# A Minibinder on the Strand and Helices of Gamma-Tocopherol Methyltransferase

The surface covered here is broad and mostly greasy. A target β-strand runs through its middle, with an edge free to pair with another strand. Around it lie helices rich in phenylalanine, tryptophan, valine and alanine, with a few threonines and serines offering polar contacts. The target is gamma-tocopherol methyltransferase from Pentapetalae, an enzyme of vitamin E synthesis, and the chain shown may be only one of its domains. The binder is a 68-residue minibinder. Every structure, contact and outcome below is computed, not measured, and whether any of these designs binds in reality is unknown.

Target sequence: MESGEHMPDKEKFVGELARVAAPGGTIILVTWCHRDLSPSQESLLPEEKELLNKICKAFYLPAWCSTADYVKLLQSNSLQDIKSADWSENVAPFWPAVIISALTWKGCTSVLRSGWKTIKAALAMPLMIEGYKKGLIKFAIITCRKPE

Starting binder sequence: MTEEEIVRELRKVRSLEDAEDFVRDVMESEAARPKTFEEALNFALSSMSFVAPDEDGKPVPVPFAFLQ

The predicted pose of the binder on its target:
């Protein structure tokens, strides 16, 4: 499924994983994703796209795709035994903790010394929390196997 | 975790459960370590991919240039 200009980059990335794996080897992907689309959706809601765009710009990240998009790409590369786990709940507490660390006197001075890039990322932390609350942000662990 | 420890543990990964255990160990190790704000932010934003094994029986990190 085409979800914009970033999918060719994902296709190239997954192709490289498949190429370098030994026959019978295991591929492990641990990555941020956005939520899967329902069968009736062709794309995320406009407000969801806007939120993801703000997050990715603030953290200098390439656009995200869904876990389902990665699964389809892995399937397209003939990879087998594709399994995934949603670790969103496992990693969610880190974001409030990072924000709290920045609010201490020591944290505030560390952020200010680090330059505009770090300040911008710190100001974007609440967007990650909002994305988690809306079910938009997922953290996925995906495994599969290259055929013998 | 040192690079050697990472390689050693990744060689053992064969299933989703193994991968979950590995990620849990990494996260618990990092949570216990004192960190600056910048280190904590970088850890929270990180993604990783690995192939275990390549032709030489070693886990191979694949660059995240397309994900970062």

In the starting model, binder strand 1 pairs with the target strand: the backbones of M48, F50 and A52 hydrogen-bond with those of target V30, I28 and T26. Binder helix 2 lies over target W87, V30 and I141, while binder helix 3 reaches the target helices through F94, W95, V98 and T118. Each variant below is compared with the parent sequence, the best design up to that point.

## 1. V13F with F50K

V13 sits in a binder loop against the target's I28. F50, in binder strand 1, shares a backbone hydrogen bond with that same I28. The replacements put a large aromatic ring at 13 and a long, charged side chain at 50.

The pair is predicted to be strongly deleterious, and the parent sequence stays as it was. The variant's modelled complex is too uncertain for its new contacts to be read. One likely reason is that lysine brings a positive charge next to an apolar isoleucine, but the two replacements cannot be separated here.

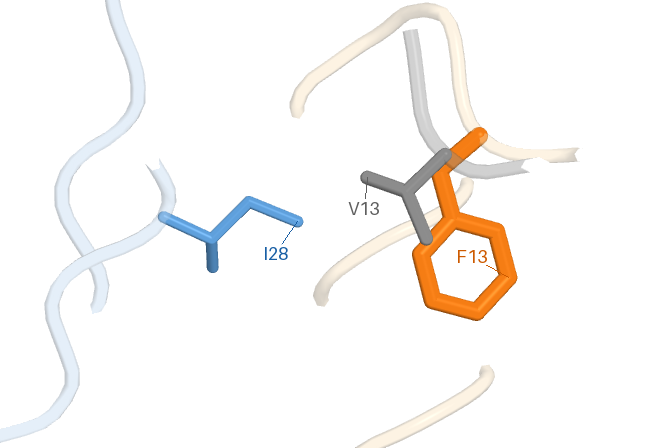
V13F in close-up, with the old side chain in gray, the new one in orange and the target's I28 in blue. Only one of the repeated predictions is pictured each time, with dashes for its possible hydrogen bonds; the description keeps to bonds found in a majority of the models.

## 2. V23S with Q68M

V23 lies in binder helix 2, in contact with the target's V30, W87 and I141. Q68 is the binder's last residue and has no lasting contact with the target. Serine is smaller than valine and polar; methionine exchanges an amide for a flexible apolar chain.

By the model, this variant is much less likely to bind, so neither replacement is kept. The predicted complex is again too uncertain to show what the new residues touch. Serine probably suits the apolar V30 and I141 poorly, although Q68M changed at the same time.

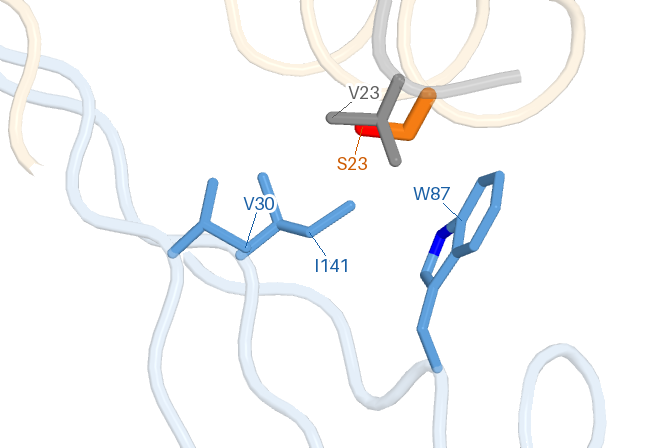
V23S in close-up, with the target's V30, W87 and I141.

## 3. A40R with S49V

A40, in binder helix 3, makes only passing contact with the target's V98. S49, in binder strand 1, lies loosely near target F13, L17, I28 and L29. Arginine adds length and charge at 40; valine replaces a hydroxyl with a branched apolar side chain at 49.

Together the replacements are predicted to be beneficial, and both pass into the parent sequence. R40 now rests on V98, and V49 settles against F13 and L17. Nearby, binder L10, A19 and F22 all gain contact with I28, while L16 and M27 give up some of theirs. Valine's apolar surface plausibly suits F13 and L17, but the pair does not show how the benefit divides.

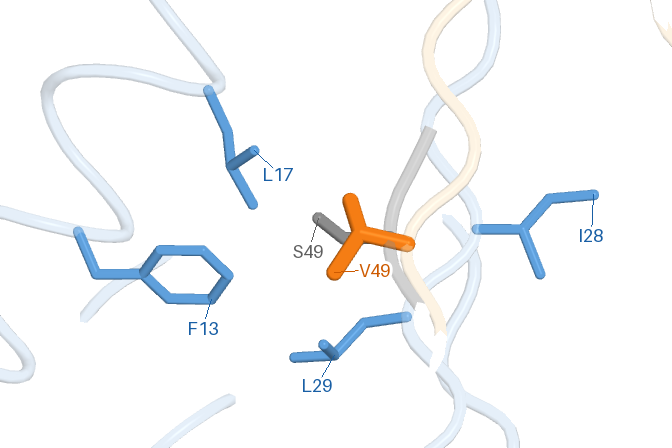
S49V in close-up, with the target's F13, L17, I28 and L29.

## 4. L10N with F22Y

In the new parent sequence, L10 of binder helix 1 and F22 of binder helix 2 both lean on the target's I28. Asparagine turns the first side chain polar, and tyrosine adds a hydroxyl to the second.

This variant is computed to be strongly unfavorable and is set aside. Neither N10 nor Y22 holds a lasting contact with the target, although L16 and M27 regain contacts with I141, W87 and V91. The likely reason is that added polarity is unwelcome beside I28. Which replacement costs more is unresolved.

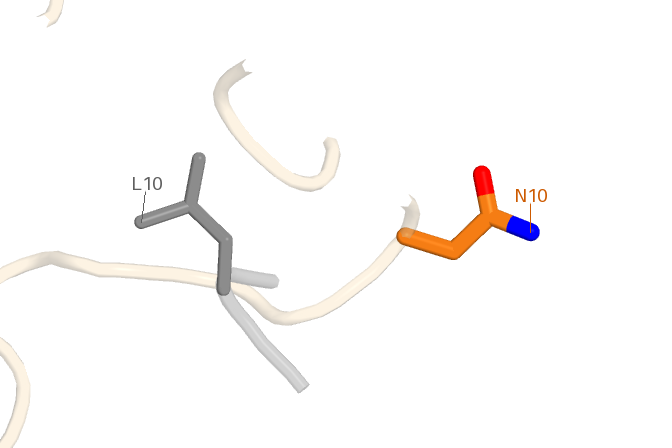
L10N in close-up, with the old binder laid onto the new pose and no target residue close enough to be drawn.

## 5. A19V with A44V

A19, in binder helix 2, touches the target's I28; A44, in binder helix 3, touches target W95. Both replacements swap a small apolar side chain for a bulkier one.

The outcome is predicted to be deleterious, and the parent sequence keeps both alanines. Yet the local contacts increase: V19 reaches T143 as well as I28, and V44 touches F94, W95 and V98 while its backbone hydrogen-bonds to W32. Binder V13, however, loses I28. The contact list does not explain the result; the added bulk may be hard to fit.

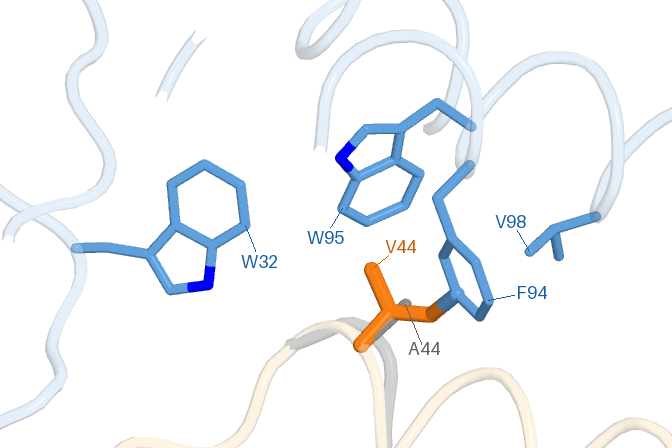
A44V in close-up, with the target's W32, F94, W95 and V98.

## 6. V13L

V13, the loop residue resting on the target's I28, is now replaced on its own. Leucine is also apolar, but one carbon larger.

For so modest a change, the computed effect is strongly unfavorable, and valine remains. L13 still touches I28, so its own contact does not account for the loss. Elsewhere, the backbone hydrogen bond between binder A52 and target T26 disappears, as do contacts from E20 to A85 and from M27 to F139. Limited room for a larger side chain is a possible reason, and it would also fit the earlier variant with phenylalanine here.

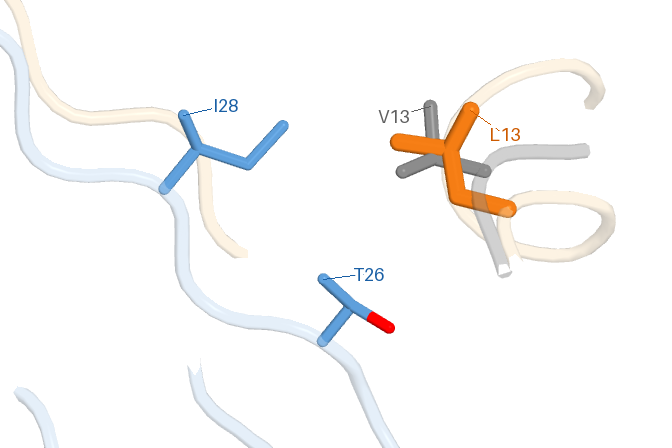
V13L in close-up, with the target's T26 and I28.

## 7. A52Q

A52 follows binder strand 1, where it touches the target's G25 and shares a backbone hydrogen bond with T26. Glutamine adds a longer side chain ending in an amide.

The variant is more likely to bind, by the model, and Q52 joins the parent sequence beside R40 and V49. The backbone pairing with T26 survives, and the new side chain hydrogen-bonds to both the backbone and the side chain of that threonine. Binder L10 loses its contact with I28. The likely gain is that the amide meets polar groups that alanine's methyl could not engage.

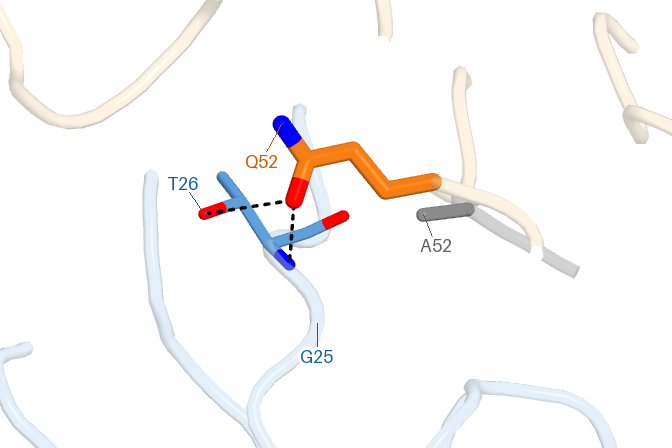
A52Q in close-up, with the target's G25 and T26.

## 8. Q68R

At the binder's C-terminus, Q68 only grazes the target's P62. Arginine is longer and positively charged.

This replacement is predicted to be neutral, so Q68 stays. R68 does gain a hydrogen bond from its side chain to the backbone of target F59. A single polar contact at the chain's end, which is probably mobile, may add little.

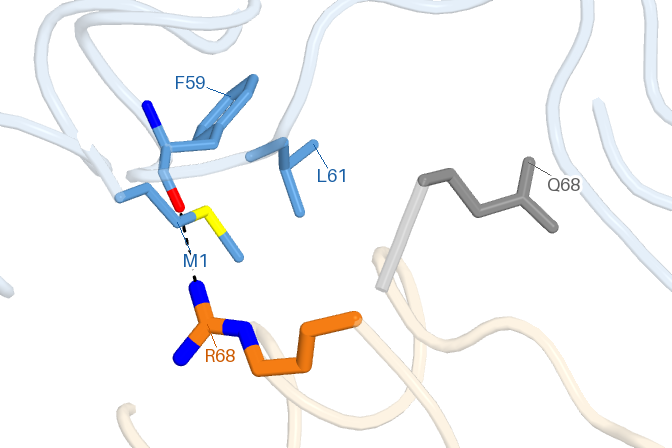
Q68R in close-up, with the old binder laid onto the new pose and the target's M1, F59 and L61.

## 9. F37Y with F43I

Both positions lie in binder helix 3. F37 nestles among the target's V98, A102, V111, T118, A122 and M125, and its backbone hydrogen-bonds to S110. F43 touches target F94. Tyrosine adds a hydroxyl to the first ring; isoleucine removes the second ring altogether.

The model finds the pair unfavorable, and both phenylalanines are retained. Y37 keeps most of its neighbors but loses A122 and the bond to S110. I43 has no lasting contact with the target. The lost aromatic contact with F94 is a plausible cause, though F37Y may contribute.

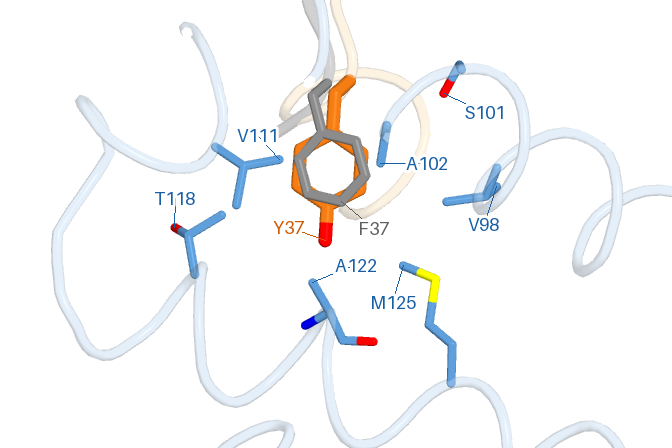
F37Y in close-up, with the target's V98, S101, A102, V111, T118, A122 and M125.

## 10. Q68N

Q68 is still the terminal residue, with only a light touch on the target's P62. Asparagine keeps the amide on a shorter side chain.

No meaningful change is predicted, and glutamine remains in the parent sequence. N68 brushes the target's L61 and P62. With so little contact before or after, a neutral result is unsurprising.

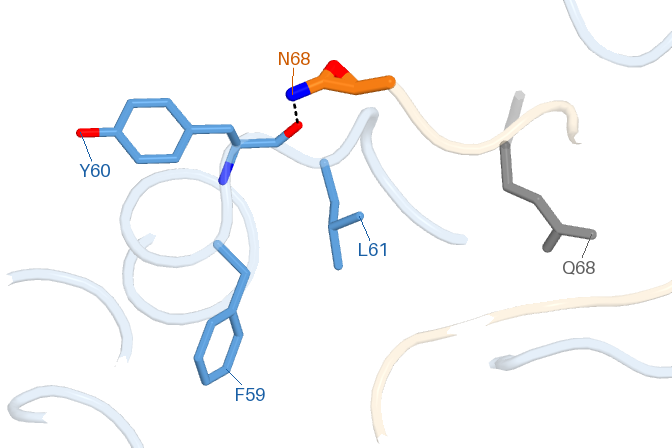
Q68N in close-up, with the old binder laid onto the new pose and the target's F59, Y60 and L61.

## 11. L67P

L67, next to the binder's C-terminus, touches the target's F13. Proline is more compact, and its ring stiffens the backbone.

Here too the computed effect is neutral, and leucine is kept. P67 loses F13 and makes only slight contact with P62. The contact with F13 appears dispensable, perhaps because it lies at the edge of the interface.

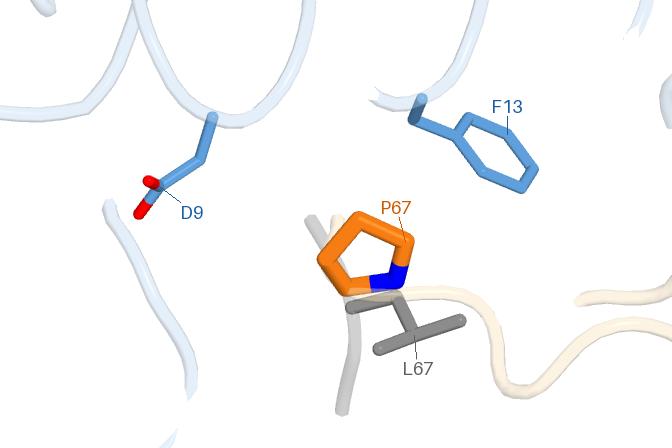
L67P in close-up, with the target's D9 and F13.

## 12. E38K with F43I

E38, in binder helix 3, touches the target's T118 and hydrogen-bonds to it. F43, on the same helix, meets target F94. Lysine reverses the charge at 38; isoleucine removes the aromatic ring at 43.

Taken together, the changes are predicted to be deleterious, and the parent sequence is unchanged. K38 keeps only faint contact with S114 and T118, and I43 loses F94. Binder L16, R40 and L41 also give up contacts. The missing ring at 43 is again a plausible cause, but the charge reversal clouds the comparison.

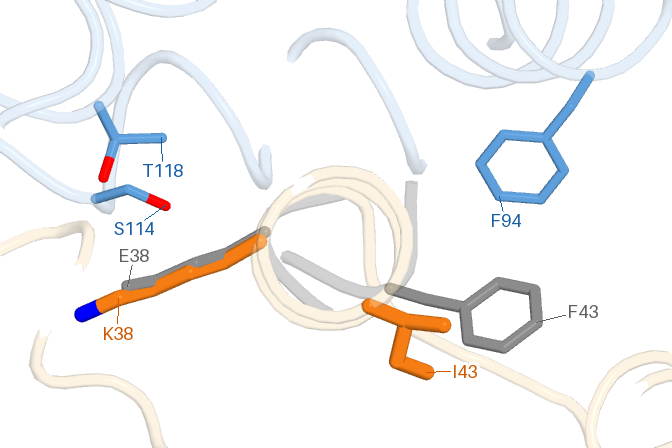
E38K and F43I in close-up, with the target's F94, S114 and T118.

## 13. Q52I

Q52 pairs with the target's T26 through its backbone, and its side chain hydrogen-bonds to that residue's backbone and side chain. Isoleucine has a branched apolar side chain with no amide.

The single replacement is computed to be unfavorable, so glutamine stays. I52 keeps the backbone pairing and touches both T26 and I28, but the side-chain hydrogen bonds are gone. Their loss is the likely reason: the extra apolar contact does not seem to compensate.

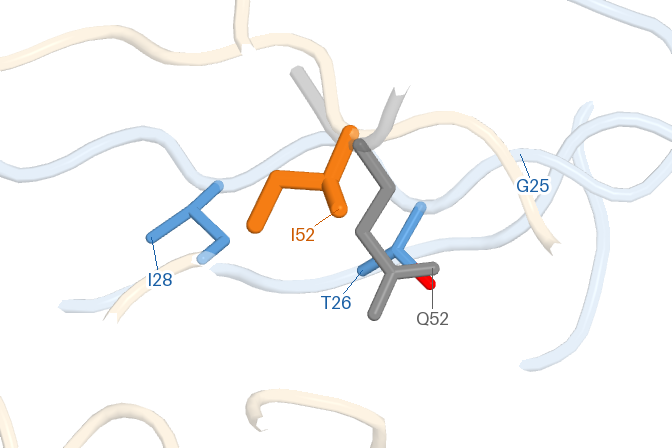
Q52I in close-up, with the target's G25, T26 and I28.

## 14. R40A

R40, in binder helix 3, lies against the target's V98. Alanine removes its length and charge, restoring the residue of the starting design.

This variant is predicted to be beneficial and becomes the parent sequence, with V49 and Q52 still in place. A40 touches target I99. Around it, M27 gains W95, A31 gains F94 and F37 gains L103, while F37 loses V98 and A102. A small apolar residue probably suits this greasy patch better than a charged one. The earlier benefit of A40R with S49V may therefore have come mainly from valine, though the sequence around them has since changed.

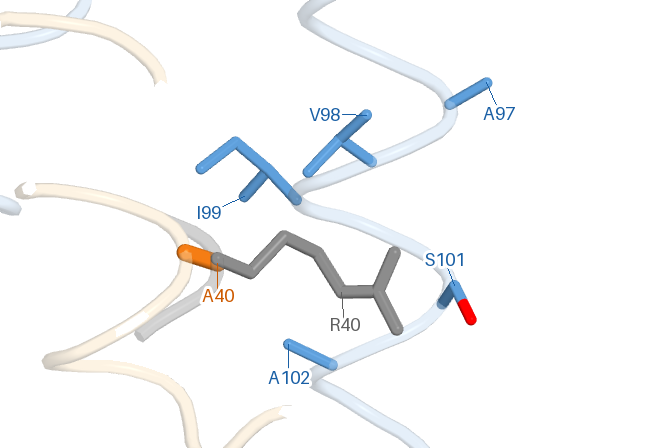
R40A in close-up, with the target's A97, V98, I99, S101 and A102.

## 15. Q68M

Q68 has no lasting contact with the target in the present parent sequence. Methionine, tried earlier alongside V23S, is now tested alone.

It is predicted to be neutral and is not carried forward. M68 finds no lasting partner either, which fits the absence of an effect. In the earlier pair, then, the large loss more likely came from V23S, with the caution that the parent sequence was different.

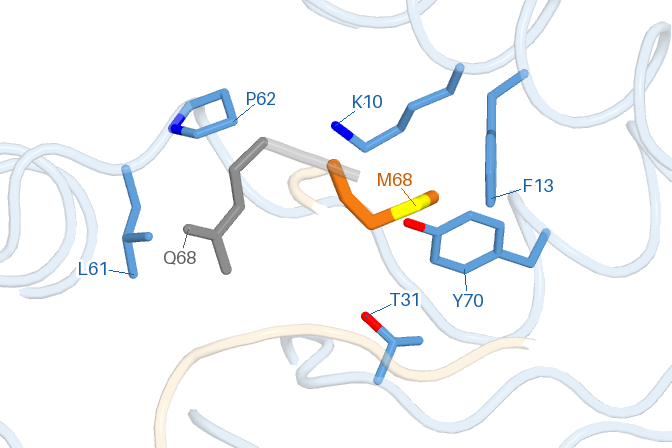
Q68M in close-up, with the target's K10, F13, T31, L61, P62 and Y70.

## 16. Q52N with P53Y

Q52 touches the target's G25 and T26, with hydrogen bonds to T26 from both backbone and side chain. Its neighbor P53 makes slight contact with target A22. Asparagine shortens the amide side chain; tyrosine replaces a compact ring with a large aromatic one.

The variant is less likely to bind, by the model, and the parent sequence stands. N52 pairs through its backbone with A22 and T26 and touches G25, but its side chain no longer hydrogen-bonds to T26. Y53 gains V20 and A21. The shorter amide probably cannot replace glutamine's contacts, although P53Y may share the blame.

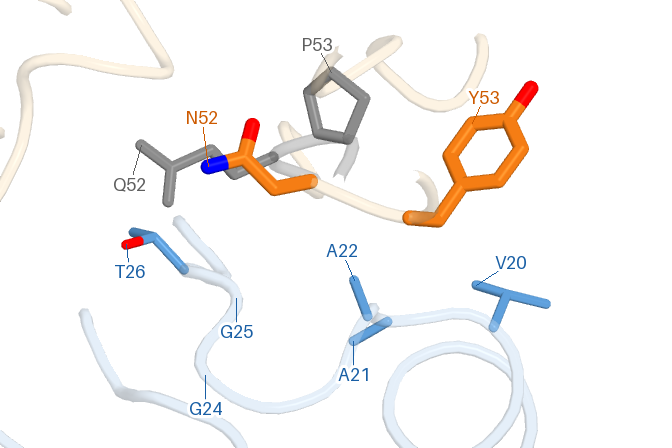
Q52N and P53Y in close-up, with the target's V20, A21, A22, G24, G25 and T26.

## The overall best design

The best design is the R40A variant. It differs from the starting sequence at two positions, S49V and A52Q, and is predicted to be strongly favorable relative to that start.

Final binder sequence: MTEEEIVRELRKVRSLEDAEDFVRDVMESEAARPKTFEEALNFALSSMVFVQPDEDGKPVPVPFAFLQ

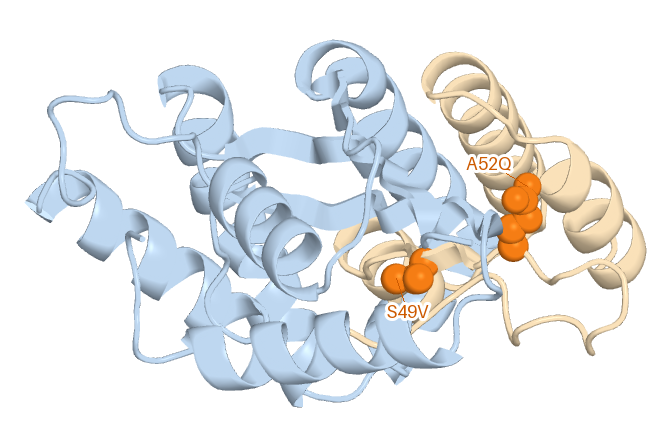
The whole final complex, with the target in pale blue, the binder in pale orange and the side chains that differ from the start shown as orange spheres.

## What this target wants from a binder

The predictions favor a binder strand paired with the target strand, with M48, F50 and Q52 meeting target V30, I28 and T26 through their backbones. At 52, the side chain matters as well. Glutamine outperforms alanine and isoleucine in single replacements, and asparagine also fares worse, though alongside P53Y. A side chain that can hydrogen-bond to T26 is favored.

Around target I28, the binder should stay apolar and closely fitted. Valine is preferred at 13: leucine alone is strongly unfavorable, and phenylalanine fails alongside F50K. The results also support apolar residues at 10, 22 and 23, less firmly because those replacements came in pairs. Valine at 49 suits target F13 and L17, although its benefit was never isolated.

On binder helix 3, a small apolar residue at 40 is favored over arginine near V98 and I99. Phenylalanine at 43 appears useful against F94, since both variants with isoleucine there do worse, each with a second change. Keeping F37 and E38, and the small A19 and A44, is the cautious choice, but their separate contributions remain unknown.

The C-terminus is forgiving: single replacements at 67 and 68 are all predicted to be neutral, even when contacts are won or lost. The pattern to avoid is polarity or charge against the greasy surface, and extra bulk where the fit is already close. More contacts do not guarantee a better prediction.